User: The target is a DnaA-like protein from Sphingobacterium.

Target sequence: MEKFILKLAQKFNPQIPFDDYRSALTSQKLDESIVKSIYNKIKPDPKKYNSEILFTASVLLLFSPKSILLSEKVENGICFTIKKNLGINQQSASYRIKVAREVYQVDKVFKAQVDGIVKEVCNE

Starting minibinder: MRRSSSSIRAAAKAFLYDLREALEYLEDRLNDPSITPEKRRALERAISKAESLIEFLENRYFN

Structure prediction before any mutation:
Amino acid sequence: MEKFILKLAQKFNPQIPFDDYRSALTSQKLDESIVKSIYNKIKPDPKKYNSEILFTASVLLLFSPKSILLSEKVENGICFTIKKNLGINQQSASYRIKVAREVYQVDKVFKAQVDGIVKEVCNE
Amino acid sequence: MRRSSSSIRAAAKAFLYDLREALEYLEDRLNDPSITPEKRRALERAISKAESLIEFLENRYFN
């Protein structure tokens, strides 16, 4: 599934290198000031698991987009960044990443929330 | 060869155009009256993926 959409798109422009598509999905360099901006917009609460998942998905979409859009490997440093900003252990951060990637695919309301947060950050 | 940010924006524009063509193709395939429920679900998943990629590229590079 992941490569199917890219291959289908390429059929409409067969001369474009496949790597050009992937370059548009390249992760931005992880930037803690932007992560803190996302944190402050969401204000994740350890008593509200959904707010922590929303933070996690927003970080993934911005700094590891292929991992959430194409189910590819999560970029180095993402798990540590989630762990540090939420104040949770490594295993809990890894699990929140897994849940965030899954919920983004199936929950339209959650997806719209994540997309809106990332859009605001991209427009700042 | 890794491109600059303006080259990446150009790649994103080309990708968006091609994704919109792919989306139209997939939506046209849903108009087949003999489509099986399994094929319909597969097409709907592919359409959702294309839409998510389009939204991502628009938000990152063009708004």
């Amino acid at each position: 599934m992941e490569k199917f959409i890219l291959k289908l798109a390429q059929k409409f422009n067969p001369q474009i290198p496949f790597d050009d598509y992937r370059s548009a999905l390249t992760s931005q360099k992880l930037d803690e000031s932007i992560v803190k901006s996302i944190y402050n917009k969401i204000k994740p609460d350890p008593k509200k698991y959904n707010s922590e998942i929303l933070f996690t998905a927003s970080v993934l979409l911005l700094f590891s987009p292929k991992s959430i859009l194409l189910s590819e490997k999560v970029e180095n440093g993402i798990c540590f960044t989630i762990k540090k900003n939420l104040g949770i252990n490594q295993q809990s951060a890894s699990y929140r990443i897994k849940v965030a990637r899954e919920v983004y695919q199936v929950d339209k309301v959650f997806k719209a929330q994540v997309d809106g947060i990332v859009k605001e950050v991209c427009n700042e | 060869m890794r491109r600059s940010s303006s080259s990446i924006r150009a790649a994103a524009k080309a990708f968006l155009y091609d994704l919109r063509e792919a989306l139209e193709y997939l939506e046209d395939r849903l108009n087949d009256p003999s489509i099986t429920p399994e094929k319909r679900r597969a097409l709907e998943r592919a359409i959702s993926k294309a839409e998510s990629l389009i939204e991502f590229l628009e938000n990152r590079y063009f708004n």

Every structure and effect on binding here is a computed judgement of a modelled interface, not a measurement.

The binder's R60, in helix 2, hydrogen-bonds to the backbone of target T26 and L62 and rests against Q28. Does R60D cost any predicted binding?

Model: Yes, a great deal, and the binder can no longer be placed reliably. Aspartate is probably too short to reach that backbone, and it cannot donate hydrogen bonds as arginine does. The starting design stays.

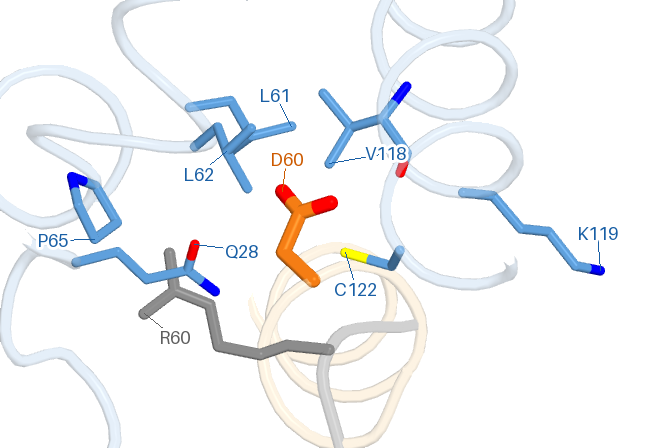
R60D laid onto the earlier pose near target Q28, L62 and C122, with the old side chain gray, the new one orange and target residues blue. Here and below, any dashes link polar atoms that lie close in one sampled model; the text goes by what most predictions agree on, which may be fewer bonds.

User: The binder's A22, in helix 1, touches target L8. Is the A22F design predicted to bind less well?

Model: Yes, it is predicted to bind more weakly, and the pose becomes uncertain. There may be too little room beside L8 for a ring. The edit is dropped.

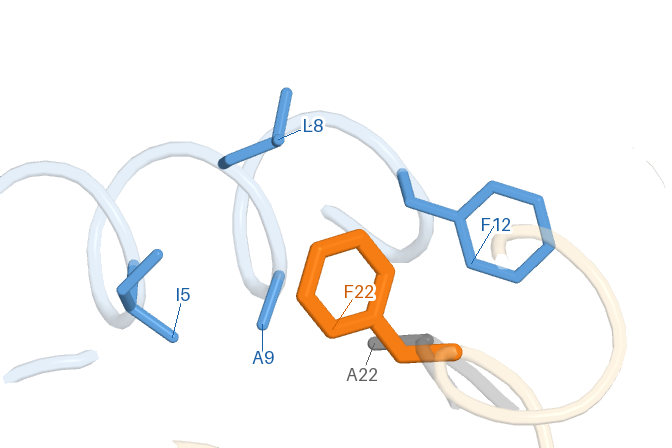
A22F with target I5, L8, A9 and F12.

User: In binder helix 1, A11 sits against target D20, while L19 grazes I5 and A9. Tag A11V+L19F as better, worse or a tie.

Model: Predicted far worse, with no dependable pose. Both edits add bulk and might crowd the helix off the target, but neither can be blamed individually. Both are dropped.

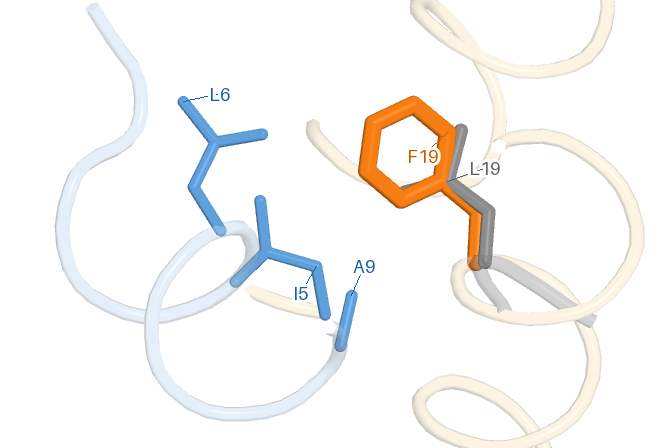
L19F with target I5, L6 and A9.

User: R45K+R60L changes binder helix 2, where R45 brushes target M1 and R60 bonds to the target backbone. Is there a predicted cost?

Model: Yes, binding is predicted to fall, and placement is unclear. Leucine's side chain cannot make hydrogen bonds, which fits the R60D result, though R45K could also contribute. The starting design remains the best design so far.

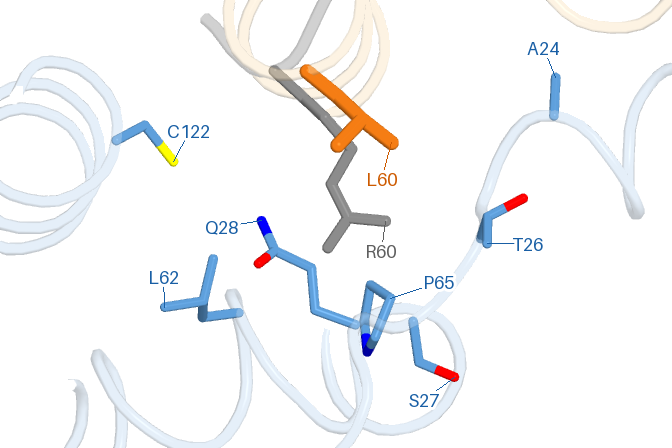
R60L with target T26, Q28 and L62.

User: The binder's E21, in helix 1, leans on target F12. Should we expect E21Q to bind less well?

Model: No, better binding is expected. Q21 still meets F12, while binder E55 gains contact with target D115 and binder R60 gains a hydrogen bond to Q28. A neutral amide probably suits the face of an aromatic ring better than a similarly sized acid does. This becomes the best design so far.

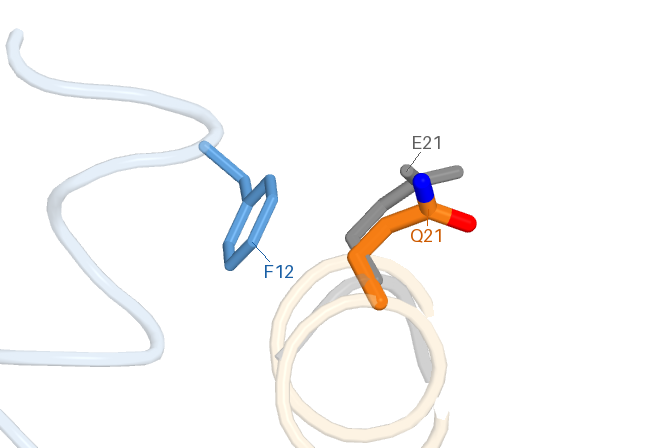
E21Q beside target F12.

User: In binder helix 1, F15 nestles among target L6, Y21 and L25, and L26 touches F4 and L8. Is F15L+L26A better, worse or a tie?

Model: Far worse in the prediction, which settles on no clear pose. Both side chains shrink, probably leaving gaps against the target's hydrophobic surface, though their shares cannot be separated. Neither edit is kept.

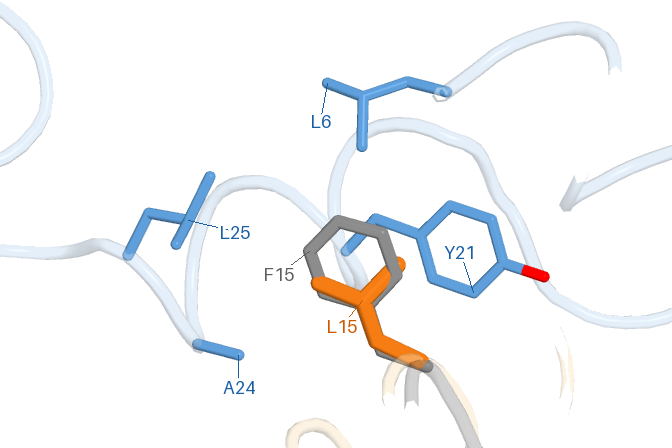
F15L with target L6, Y21, A24 and L25.

User: The binder's D18, in helix 1, contacts target A9 and Y21 and hydrogen-bonds to Y21. Does D18S give up any modelled binding?

Model: Yes, it is modelled as weaker. S18 keeps the A9 contact and the hydrogen bond but no longer lies snugly against Y21, and binder R60 loses its bond to Q28. Binder A14, L19 and A22 gain contacts with target I16, A9 and F12 respectively, apparently without compensating. Aspartate's size or charge may matter, so D18 stays.

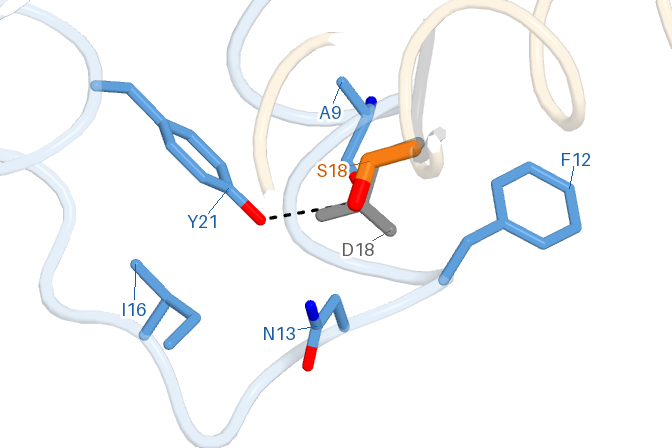
D18S with target A9, F12, N13 and Y21.

User: The binder's F56, in helix 2, sits among target L25, L61, P65 and L69. Would you anticipate a drop in predicted binding with F56Y?

Model: No, comparable binding is predicted. Y56 keeps the same neighbours, although binder R60 loses its bonds to target Q28 and the L62 backbone. The pocket seems to tolerate the added hydroxyl without rewarding it. The best design so far keeps F56.

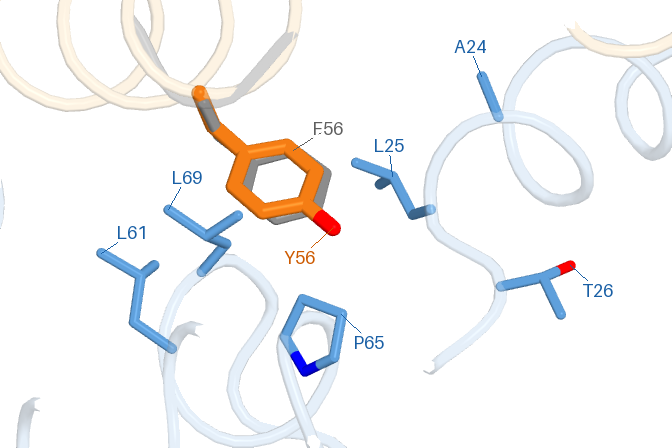
F56Y with target L25, L61, P65 and L69.

User: In binder helix 2, L53 touches target L25 and L69, and Y61 lies against A24 and hydrogen-bonds to its backbone. Which tag fits L53Q+Y61R?

Model: Worse, by a large predicted margin, and without a trustworthy pose. A polar glutamine among leucines and the loss of the ring beside A24 are both plausible causes. The pair is discarded.

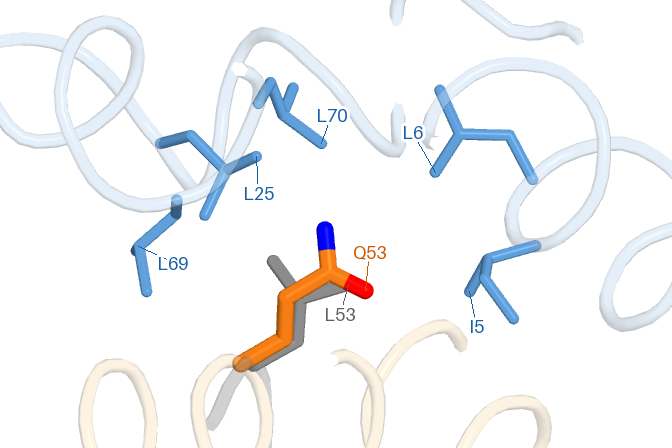
L53Q laid onto the earlier pose, with target L25, L69 and L70.

User: L53Y replaces that same binder leucine beside target L25 and L69. Does it cost predicted binding?

Model: Yes, heavily. Y53 reaches target I5, L6, L69 and L70 and hydrogen-bonds to the backbone of E2 and L69, but it leaves L25. Binder K49 also loses its bond to the L69 backbone, and R60 its bond to Q28. Leucine's compact, nonpolar shape probably fits this spot in a way that extra contacts cannot replace. L53 stays.

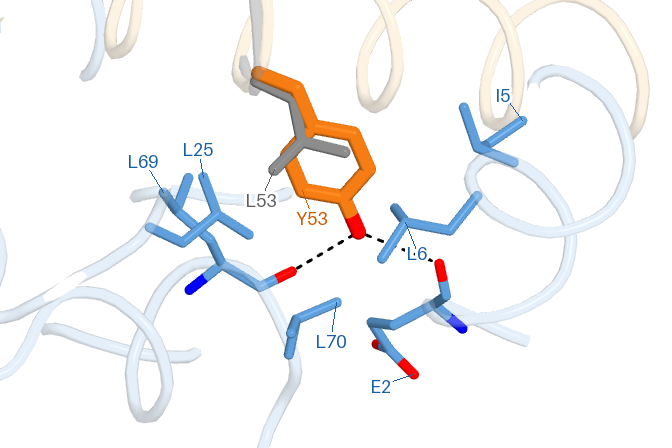
L53Y with target E2, I5, L25 and L69.

User: The binder's N59, in helix 2, touches target K119, and its terminal N63 hydrogen-bonds to N123. Is N59I+N63Q expected to bind less well?

Model: No, it is expected to bind better. I59 contacts target D115, V118 and K119, while Q63 keeps the bond to N123. Binder Y25 gains contact with target F12, and R60's bond to Q28 disappears. Isoleucine plausibly covers V118 and the carbon parts of its charged neighbours, but the gain belongs to the pair. Both edits join the best design so far.

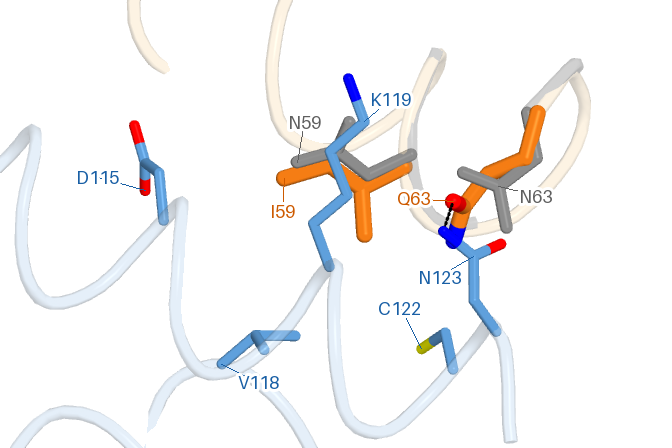
N59I+N63Q with target D115, V118, K119 and N123.

User: The binder's E55, in helix 2, lies against the like-charged target D115, and F56 occupies the pocket of L25, L61, P65 and L69. Better, worse or tie for E55R+F56L?

Model: The prediction is much worse, with the pose in doubt. Arginine might have paired with D115, but it also brings positive charge near target K111, and leucine may underfill a pocket that accepts either aromatic ring. Either edit could be responsible, and neither is kept.

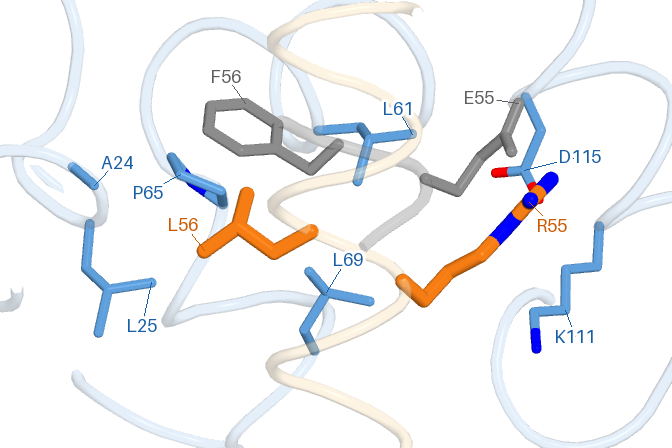
E55R+F56L with target L25, L61, L69, K111 and D115.

User: The binder's K49, in helix 2, touches target I5 and hydrogen-bonds to Q105 and the L69 backbone. Is any computed binding lost with K49E?

Model: No, computed binding improves. E49 trades those contacts for a salt bridge with target K3. Binder S48 gains a hydrogen bond to the Q105 backbone, and L53 now reaches I5. An acid probably complements the nearby K3 better than another lysine does. K49E is added to the best design so far.

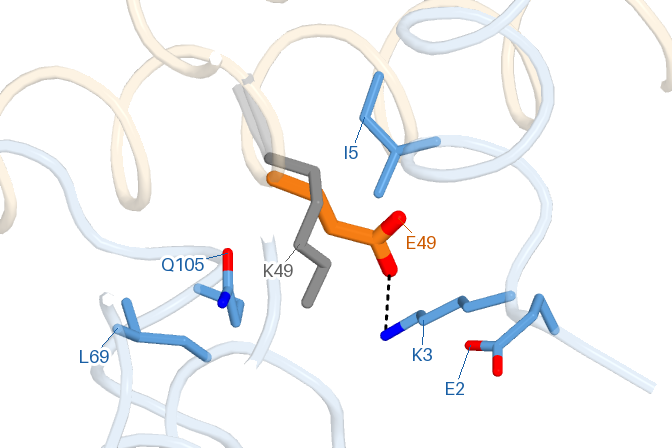
K49E with target K3, I5, L69 and Q105.

User: Binder Y25, in helix 1, rests on target L8 and F12, while L57, in helix 2, only skims A24 and L25. Is Y25E+L57N predicted to bind less well than the best design so far?

Model: Yes, it is predicted to bind far more weakly, and the pose moves. E25 forms a salt bridge with target K11, and N57 touches target L25 and bonds to its backbone. However, binder R29 now approaches the like-charged K11, and the E49–K3, S48–Q105 and L53–L25 binder–target contacts vanish. The new polar pairings apparently cannot make up for this, and both edits are dropped.

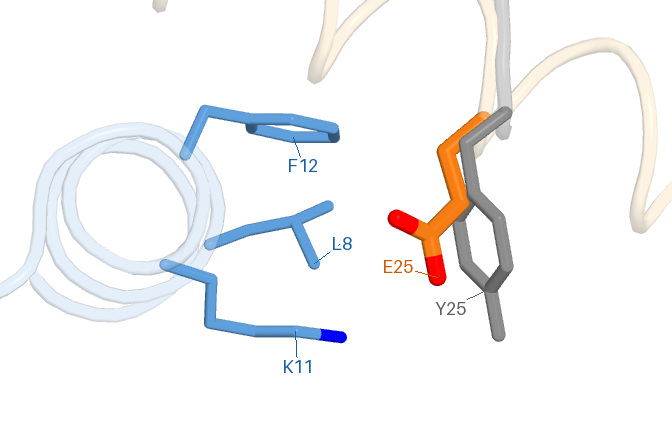
Y25E, with the old binder laid onto the new pose, beside target L8, K11 and F12.

User: How would you tag L57N alone, given that binder leucine's light contact with target A24 and L25?

Model: Predicted far worse, with no reliable placement, so L57N could account for the previous loss without Y25E. Such light contacts do not explain the effect. The leucine may help hold the binder's helices together or keep water from the interface. It stays.

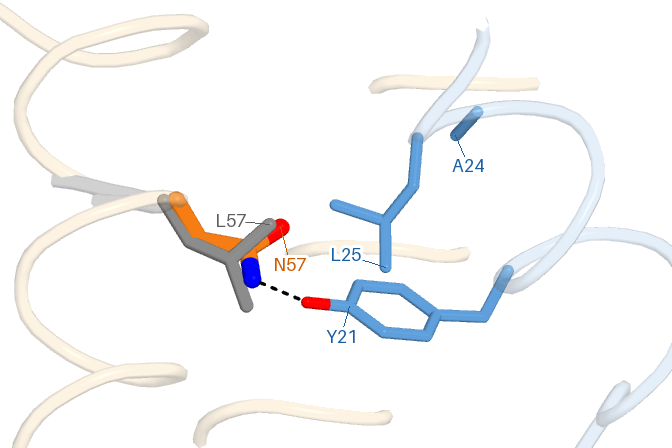
L57N with target Y21, A24 and L25.

User: D18S+L57N changes both the binder aspartate against target A9 and Y21 and the leucine near A24 and L25. Does predicted binding suffer?

Model: Yes, greatly. S18 touches A9 and hydrogen-bonds to target N13 and Y21, while N57 only grazes A24 and L25. Binder A22 gains contact with target F12, but R60 loses its bond to the L62 backbone. Each edit is unfavorable alone, and the added bond to N13 does not rescue them. Neither is kept.

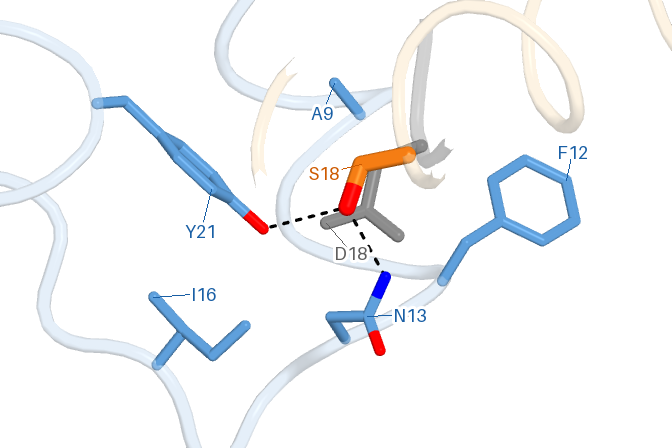
D18S with target A9, N13, I16 and Y21.

User: D18S+R60M pairs that change beside target Y21 with one at the binder arginine contacting T26, L62 and Q28. Is this design expected to bind less well?

Model: Yes, it is expected to be weaker. M60 settles against target L62 and C122 without the backbone hydrogen bonds. S18 keeps its A9 contact and Y21 bond, and binder A14 and A22 reach target I16 and F12. Because D18S was already unfavorable, methionine's own effect is unclear. The best design so far is unchanged.

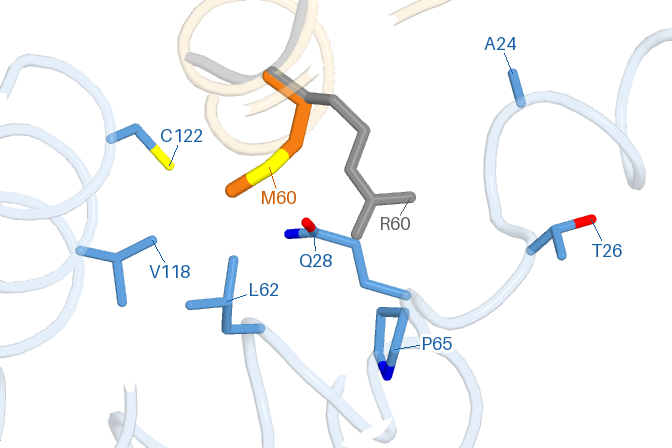
R60M with target T26, Q28, L62 and C122.

User: Now take D18S alone on the best design so far, where binder D18 still contacts target A9 and Y21. Better, worse or tie?

Model: Predicted worse. S18 keeps the A9 contact and the hydrogen bond to Y21, and binder A22 reaches target F12, but the close fit against Y21 is again missing. The hydrogen bond alone seems insufficient, so D18 stays. This also means the previous loss need not come from R60M.

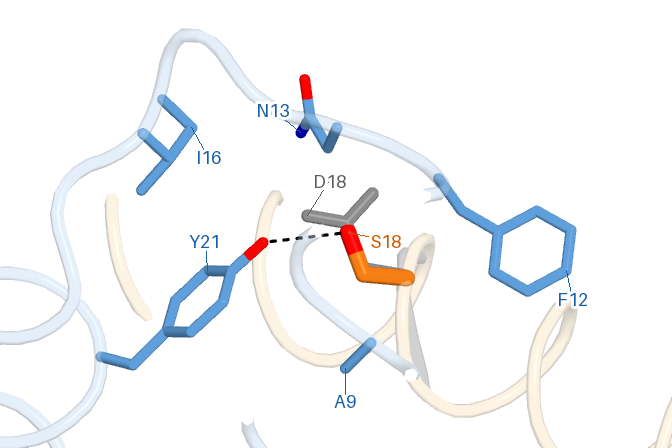
D18S with target A9, F12, I16 and Y21.

User: Which design is best overall, and what does this target want from a binder?

Model: The best carries E21Q+K49E+N59I+N63Q. It is predicted to bind far better than the starting design, with a confidently modelled interface.

Final sequence: MRRSSSSIRAAAKAFLYDLRQALEYLEDRLNDPSITPEKRRALERAISEAESLIEFLEIRYFQ

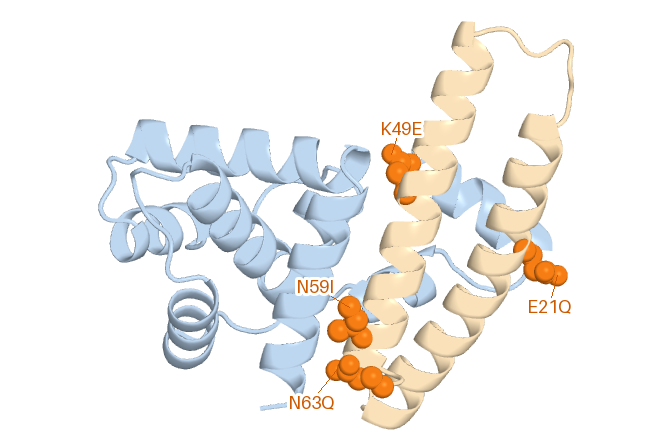
The final complex, with the target pale blue, the binder pale orange and the side chains that differ from the start as orange spheres.

The predictions favor a closely fitted hydrophobic centre. Binder position 56 takes phenylalanine or tyrosine against target L25, L61, P65 and L69. Position 53 prefers leucine to tyrosine, and L57 matters despite its light contact. Binder F15, Y25, L26 and Y61 cover further target surface and seem worth keeping, though they were changed only in pairs. Position 22, facing target L8, favors staying small.

Around that centre, the predictions favor aspartate at binder position 18 against target Y21, neutral glutamine at 21 against F12, and glutamate at 49 opposite K3. They also favor arginine at 60, donating hydrogen bonds to the backbone of target T26 and L62. Isoleucine at 59 beside target V118 and glutamine at 63 beside N123 are favored as a pair.

The predictions argue against an acid at binder position 60, serine at 18, asparagine at 57 and bulky rings at 22 or 53. They also caution against trading a good hydrophobic fit for extra hydrogen bonds or salt bridges, since several designs gain such contacts and are still predicted to bind less well.